Designing a minibinder against chorismate mutase

The target is chorismate mutase from Hyphomicrobiales: MTVDDRAPRKSPSTCETLADARLAIDALDGEIIDLFAERLAYIRHVVGIKRAAGLPAAIPERVAEVVGNARRNAEQRGLDPELFGPFWEKLVDAAIAEEERLLGG

The starting binder is: SAARRASRRRFARRMRRAIRRSARRAGASPEILRELDREYDELVRRLLADPGVSEHQFVIGIFMFYLAFFSYHFQ

Here is the predicted structure of the unmutated complex.
């Protein structure tokens, strides 16, 4: 395996063949998985901060803000907020469950 | 855990409707929609049956199905 398995992917406008696009999409899917993993790492890290501050895992105003941001971000990019809103809502529910588990349950 | 499984099923049904809507907008034939339903049901069945699947894995698995299905049929 080479060290350069993360070579810059072609942009949509520079793909000339289906093979170009498929390679770029495969790389992009990997980057998406990386971002989800990074997001989870932040979720786990903030447990210590919340414990020290006496804060609960679920903070309703922040939950509403995060889901609203996801819907707006989707809309701004021509994506379906009725797909991304519920997806992000469930993603936040999963994050709260993980934080509650780490805060001692 | 019964409540979690029920919540997962409700979420999966909501997402199927949204994914089907996106597929229709992309021009999916009835045959492609039947394939979507078949593959989606199989994924959901596997995720629900596996006790090792976390909430994060469940949510992300369904989202990645959406991305993979569209990449395969609509690139």
């Amino acid at each position: 395996m080479t060290v350069d398995d993360r070579a810059p992917r072609k942009s949509p406008s520079t793909c000339e063949t289906l093979a170009d696009a498929r390679l770029a999409i495969d790389a992009l899917d990997g980057e998406i998985i990386d971002l989800f993993a990074e997001r989870l790492a932040y979720i786990r890290h903030v447990v210590g901060i919340k414990r020290a501050a006496g804060l609960p895992a679920a903070i309703p105003e922040r939950v509403a803000e995060v889901v609203g941001n996801a819907r707006r971000n989707a809309e701004q990019r021509g994506l379906d907020p009725e797909l991304f809103g519920p997806f992000w809502e469930k993603l936040v529910d999963a994050a709260i469950a993980e934080e509650e588990r780490l805060l001692g349950g | 855990s019964a409540a979690r499984r029920a919540s997962r099923r409700r979420f999966a049904r909501r997402m199927r409707r949204a994914i089907r809507r996106s597929a229709r907008r992309a021009g999916a034939s009835p045959e492609i929609l039947r394939e979507l339903d078949r593959e989606y049901d199989e994924l959901v069945r596997r995720l629900l049956a596996d006790p090792g699947v976390s909430e994060h894995q469940f949510v992300i698995g369904i989202f990645m199905f959406y991305l993979a299905f569209f990449s395969y049929h609509f690139q």

All structures and binding effects here come from computation, not from measurement.

Problem: Binder Glu35, on helix 2, has no lasting target contact, while His56, on helix 3, rests against target Leu40 and Ala94. What do E35R and H56Y do?

Solution: Computed binding stays about level, so the starting design is retained. Arg35 makes no lasting contact either. Tyr56 adds contact with target Leu91 and a hydrogen bond to the backbone of target Phe36, but binder Glu55 loses its salt bridge to target Lys90. Gain and loss may cancel.

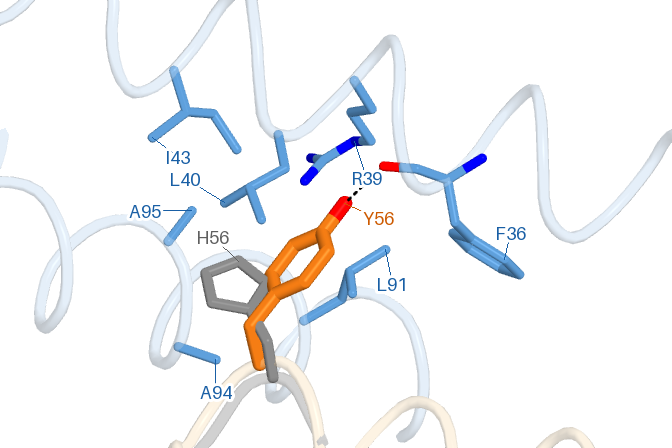
H56Y is shown with the old side chain gray, the new one orange, and target residues including Phe36, Leu40 and Ala94 blue. Here and below, any dashes link polar atoms that lie close in one sampled model; the text follows the consensus of the predictions, so the two can differ.

Problem: On binder helix 3, Val59 touches target Phe87, Lys90 and Leu91, Ile60 touches target Phe36, and Tyr66 touches target Leu83. How does a variant with V59F, I60L and Y66F fare?

Solution: It is a poorer predicted binder and is dropped. It cannot be placed reliably on the target, so no contacts reveal which mutation is responsible.

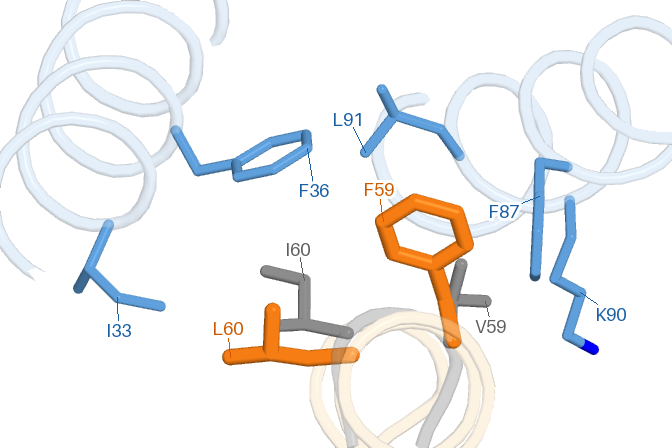
V59F and I60L are shown near target Phe36, Phe87, Lys90 and Leu91.

Problem: On binder helix 1, Phe11 lies against target Phe87 and Lys90, and Ile19 grazes target Leu83. What follows from F11W and I19L?

Solution: Computed binding goes up, making this the best design so far. Trp11 keeps the old contacts, touches target Pro86 and hydrogen-bonds to its backbone, while Leu19 settles against target Leu83. Binder Phe58 gains contact with target Lys90, though binder Ser7 loses its hydrogen bond there. Tryptophan's broader ring and NH donor plausibly help, but Leu19 may share the credit.

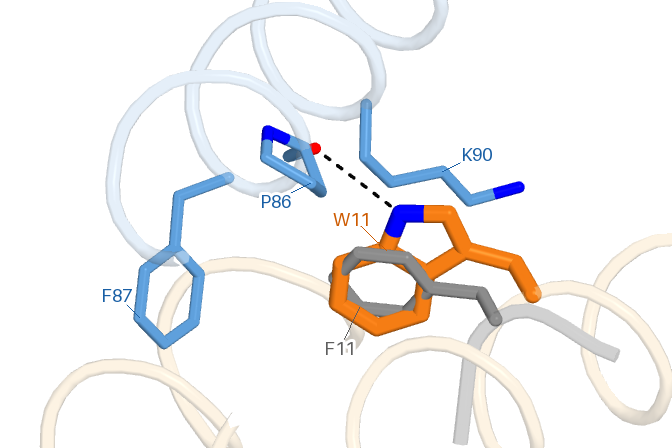
F11W is shown with target Pro86, Phe87 and Lys90.

Problem: Binder Leu19 meets target Leu83, and binder Phe63 sits among target Phe36, Phe84 and Phe87. What happens with L19V and F63N?

Solution: Computed binding goes down sharply, and neither is kept. No dependable bound arrangement emerges. A small, polar asparagine probably suits that aromatic cluster badly, and the shorter valine may add to the loss.

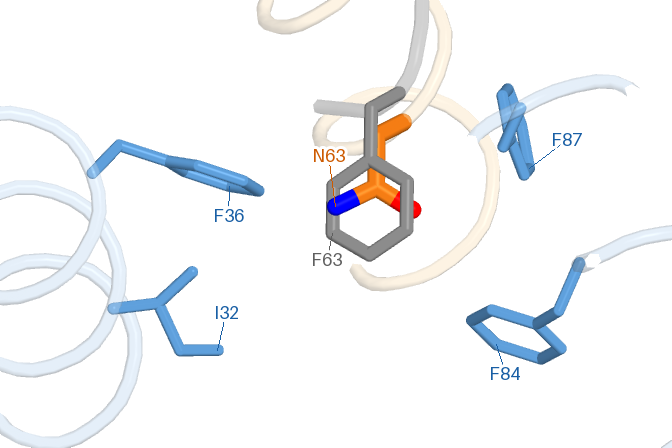
F63N is shown with target Phe36, Phe84 and Phe87.

Problem: Binder Trp11 hydrogen-bonds to target Pro86, while binder Glu55 forms a salt bridge with target Lys90 and touches target Ala94. What do W11Y and E55Q bring?

Solution: They give a poorer predicted binder, which is set aside. Its placement is uncertain, but glutamine lacks the charge for a salt bridge, and tyrosine may not reproduce tryptophan's hydrogen bond.

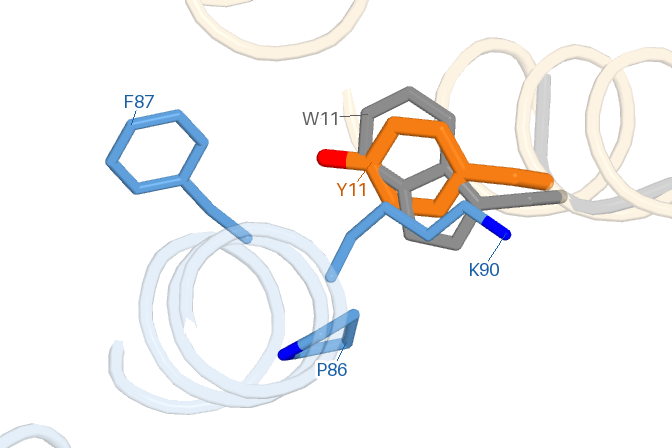
W11Y is shown beside target Pro86, Phe87 and Lys90.

Problem: Binder Ala18 contacts target Leu83, and binder Val59 contacts target Lys90 and Leu91. What is the effect of enlarging both through A18V and V59I?

Solution: Computed binding goes down, and the pair is discarded. Both positions remain hydrophobic, and without a trustworthy model of the complex the loss is unexplained.

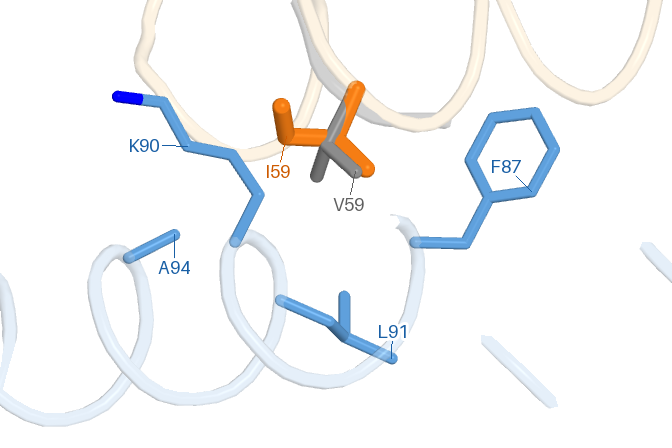
V59I is shown with target Phe87, Lys90 and Leu91.

Problem: Binder Ser22 brushes target Asp80 and Leu83, and binder Glu55 pairs with target Lys90. How do S22G and E55Q play out?

Solution: This variant is a poorer predicted binder, with no clear position on the target, and is not kept. Glycine may loosen helix 1. Both variants carrying E55Q lose ground, suggesting that the negative charge matters, though neither isolates it.

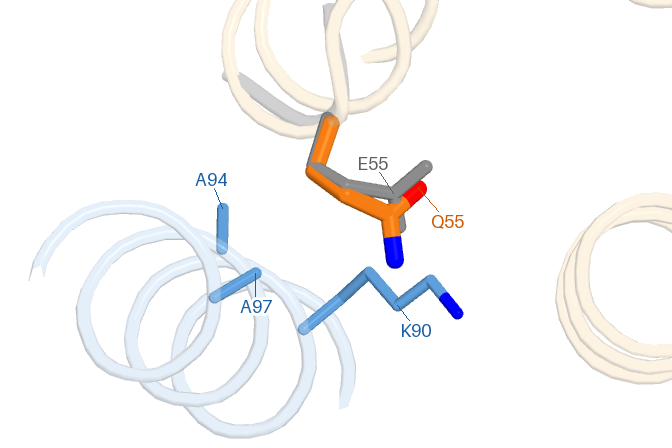
E55Q is shown with target Lys90, Ala94 and Ala97.

Problem: Binder Ser22 lies near target Asp80, and binder Leu67 leans on target Ile32. What comes of S22D and L67F?

Solution: Computed binding goes down, so both are left behind. The complex is too uncertain to read, but Asp22 might repel target Asp80, and phenylalanine might fit awkwardly beside target Ile32.

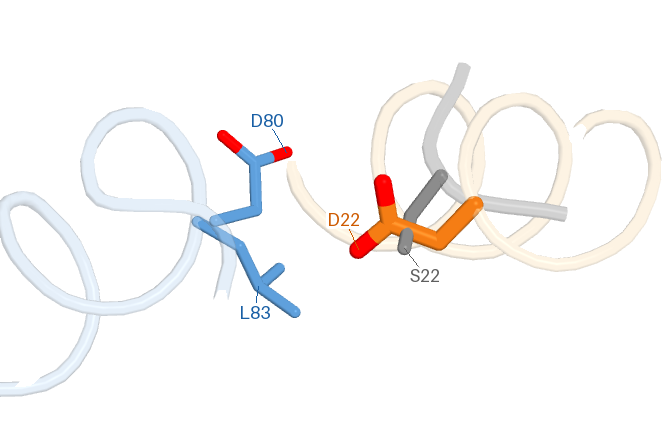
S22D is shown near target Asp80 and Leu83.

Problem: Binder Met15 lies across target Leu83 and Phe87, and binder Phe63 occupies the target's phenylalanine cluster. What do M15I and F63Y do?

Solution: The result is a much poorer predicted binder, which is rejected. It has no reliable placement. Burying tyrosine's hydroxyl among nonpolar rings could be costly, and branched isoleucine may lack methionine's flexible reach.

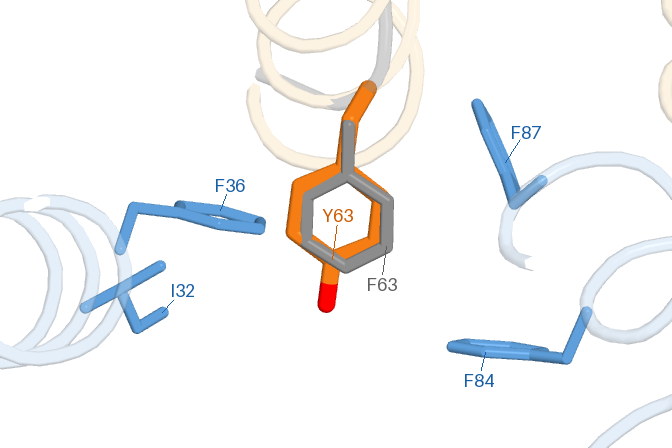
F63Y is shown with target Phe36, Phe84 and Phe87.

Problem: Binder Glu55 meets target Lys90 and Ala94, binder His56 meets target Leu40, Ala94 and Ala95, and binder Val59 meets target Lys90 and Leu91. What happens with E55D, H56Y and V59F?

Solution: Computed binding goes up, and all three enter the best design so far. Asp55 keeps the salt bridge and adds contact with target Ala97. Tyr56 hydrogen-bonds to the backbone of target Phe36 and touches target Leu91, while Phe59 extends to target Phe36 and Phe87. The larger rings seem to fill this hydrophobic surface more fully, despite some contacts lost elsewhere. H56Y and V59F each appear in an earlier variant that brings no gain, so the accompanying mutations likely matter.

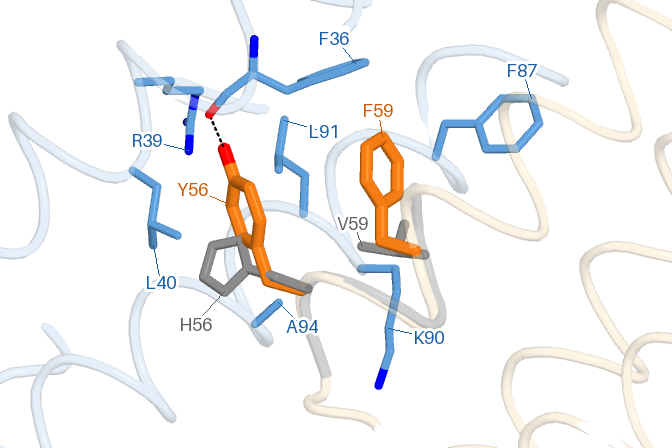
H56Y and V59F are shown with target Phe36, Leu40, Phe87 and Leu91.

Problem: Binder Ala18 now only skims target Glu82 and Leu83, and binder Val44, on helix 2, has no persistent target contact. How do A18V and V44I fare?

Solution: Computed binding goes down steeply, and neither stays. Val18 presses on target Leu83 and Ile44 gains no contact, while binder Trp11 loses its hydrogen bond to target Pro86 and its contact with target Phe87. Extra bulk at position 18 may shift helix 1, which would also fit the earlier A18V variant.

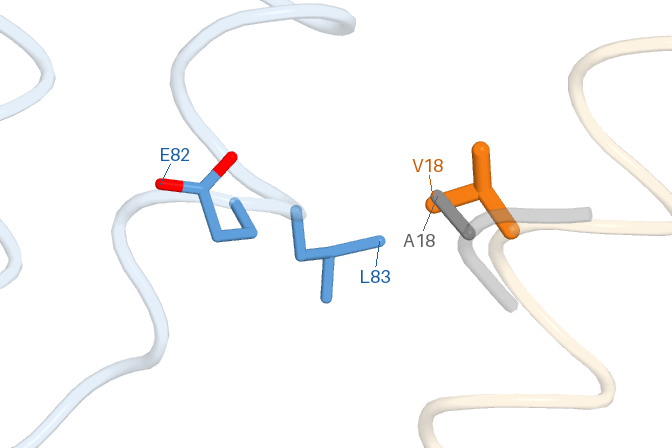
A18V is shown beside target Glu82 and Leu83.

Problem: Binder Ala18 lightly touches target Glu82 and Leu83, binder Leu67 grazes target Ile32, and binder Phe59 nestles among target Phe36, Phe87, Lys90 and Leu91. What follows from A18L, F59Y and L67I?

Solution: A far poorer predicted binder results and is dropped. Its contacts cannot be trusted, but crowding at position 18 and a buried hydroxyl at 59 are both plausible causes.

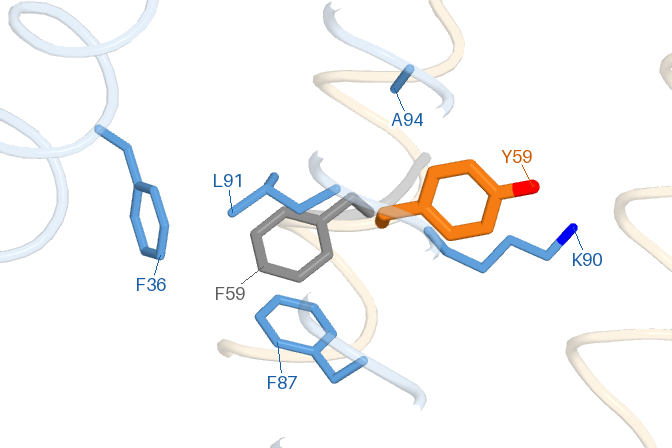
F59Y is shown with target Phe36, Phe87, Lys90 and Leu91.

Problem: Binder Asp55 pairs with target Lys90, while binder Tyr56 and Phe59 both cover target Phe36 and Leu91. What do D55I, Y56I and F59M bring?

Solution: Computed binding goes down a long way, and the variant is discarded. No convincing complex forms, probably because a charge, a hydrogen-bonding group and two aromatic rings disappear together.

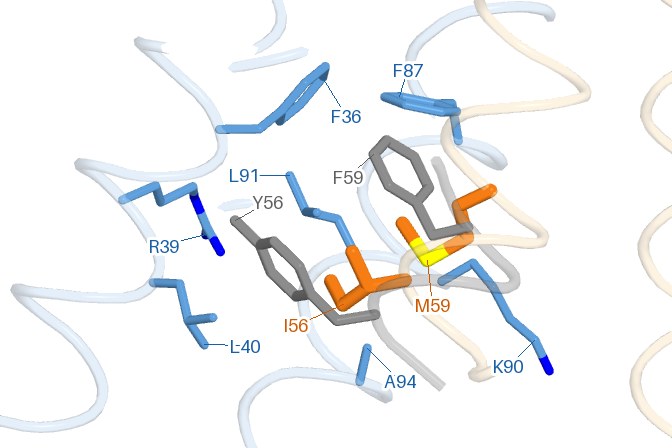
F59M and Y56I are shown with target Phe36, Leu40, Phe87 and Leu91.

Problem: Binder Arg8 sits close to target Lys90, also positively charged, and binder Ala68 has no regular target contact. What is the effect of R8N and A68N?

Solution: The variant is a better predicted binder and becomes the best design so far. Asn8 hydrogen-bonds to target Lys90, and Asn68 just reaches target Asp29. Binder Arg4 gains a salt bridge with target Asp93, although it also nears target Lys90, and binder Asp55 nears the like-charged Asp93. Trading repulsion for a hydrogen bond may help, but the two mutations are not tested separately.

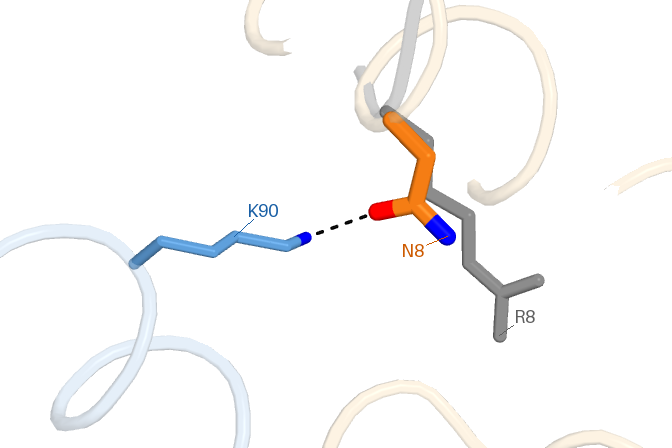
R8N is shown with target Lys90.

Problem: Binder Leu19 now brushes target Leu83 and Phe87, and binder Asp55 touches target Ala94 near target Asp93. What happens with L19S and D55E?

Solution: Computed binding goes down sharply, and both are rejected. The bound arrangement is unclear. Earlier designs tolerate Glu55, so suspicion falls on the polar serine, which may remove hydrophobic support for helix 1.

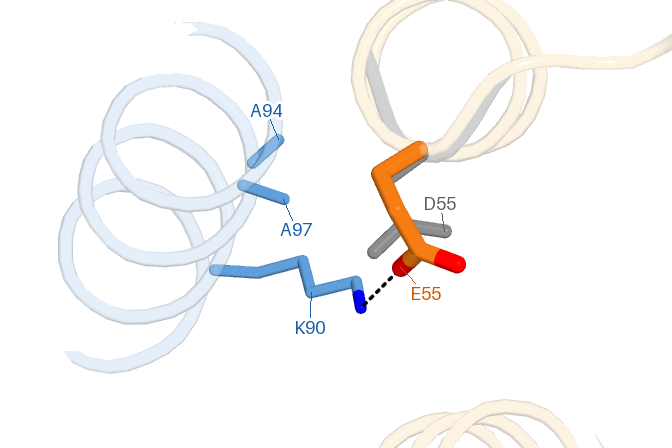
D55E is shown with target Lys90, Ala94 and Ala97.

Problem: Toward the end of binder helix 1, Arg25 makes only glancing contact with target Asp80, and Ala26 has no stable target partner. What do R25M and A26R do?

Solution: Computed binding goes up, and both join the best design so far. Neither new residue holds a target contact, so the interface does not explain the gain.

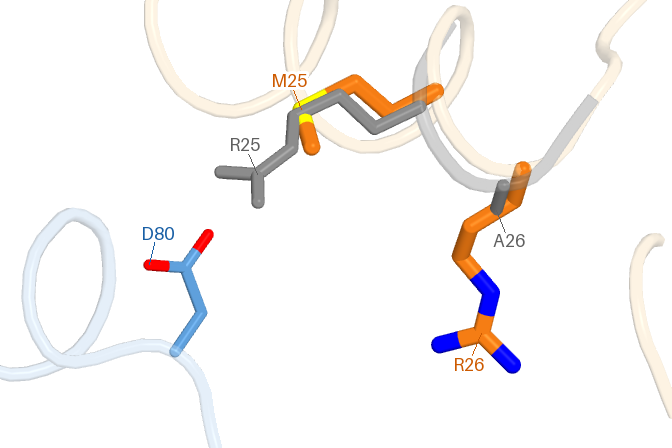
R25M and A26R are shown with target Asp80.

Problem: Binder Asn8 hydrogen-bonds to target Lys90, and binder Met15 rests on target Leu83 and Phe87. How does a variant with N8H and M15K fare?

Solution: It is a much poorer predicted binder and is set aside. Its placement is unreliable, but lysine would bring a charge onto a hydrophobic patch, and histidine may not preserve the hydrogen bond.

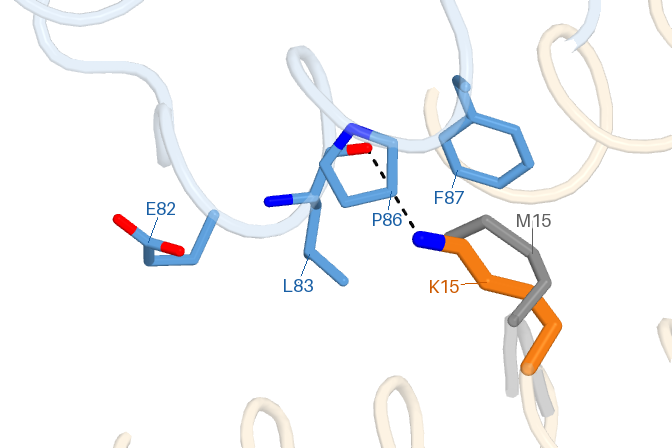
M15K is shown with target Glu82, Leu83, Pro86 and Phe87.

Problem: Binder Phe59 contacts target Phe36, Phe87, Lys90 and Leu91, while binder Asn68 grazes target Asp29. What comes of F59V and N68R?

Solution: Computed binding goes down, and neither is kept. Val59 reaches only target Lys90 and Leu91, and Arg68 finds no lasting partner. Binder Met15 and Ser22 lose contact with target Leu83, and binder Asp55 loses its salt bridge to target Lys90. The missing ring probably contributes, though Arg68 may too.

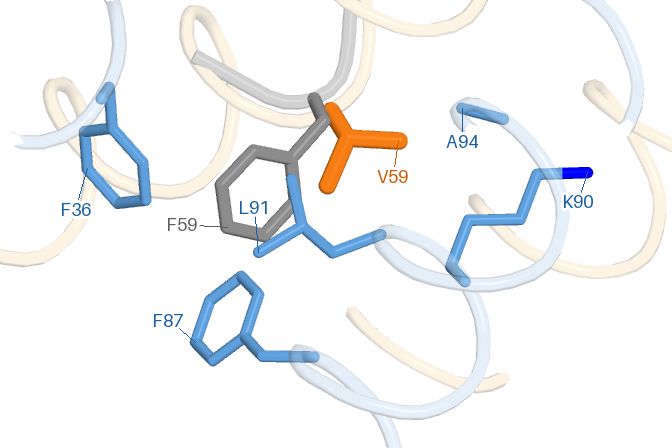
F59V is shown with target Phe36, Phe87, Lys90 and Leu91.

The best design overall is a far better predicted binder than the start and has a confidently modelled interface. It carries R8N, F11W, I19L, R25M, A26R, E55D, H56Y, V59F and A68N.

Its sequence is: SAARRASNRRWARRMRRALRRSARMRGASPEILRELDREYDELVRRLLADPGVSDYQFFIGIFMFYLNFFSYHFQ

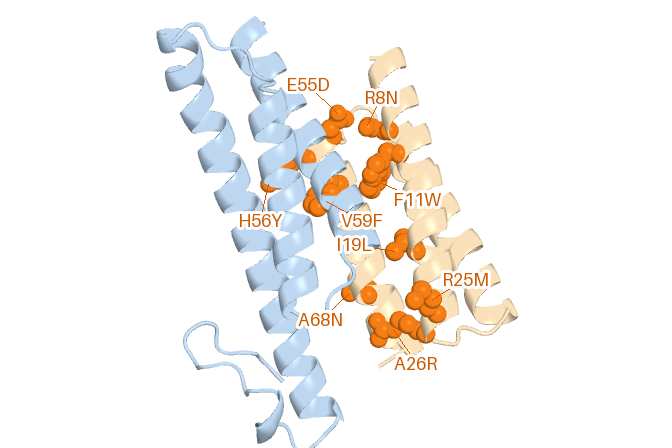
The final complex is shown with the target pale blue, the binder pale orange and side chains that differ from the start as orange spheres.

The predictions favor a binder that covers the target's hydrophobic surface around Phe36, Leu83, Phe84, Phe87 and Leu91. On binder helix 3, that means phenylalanines at 59 and 63, supported by Ile60 and Tyr66. On helix 1, it means a flexible, nonpolar Met15, a small Ala18 and a hydrophobic Leu19. At the edges they favor rings that also donate hydrogen bonds, with binder Trp11 reaching the backbone of target Pro86 and binder Tyr56 that of target Phe36. Target Lys90 is best met by an acidic side chain at binder position 55 and a neutral, polar one at 8.

Because the mutations come in groups, the warnings are inferences. In the binder, the predictions disfavor polar groups at 19, 59 and 63, even a tyrosine hydroxyl at the last two, along with a positive charge at 15, extra bulk at 18 and loss of the negative charge at 55.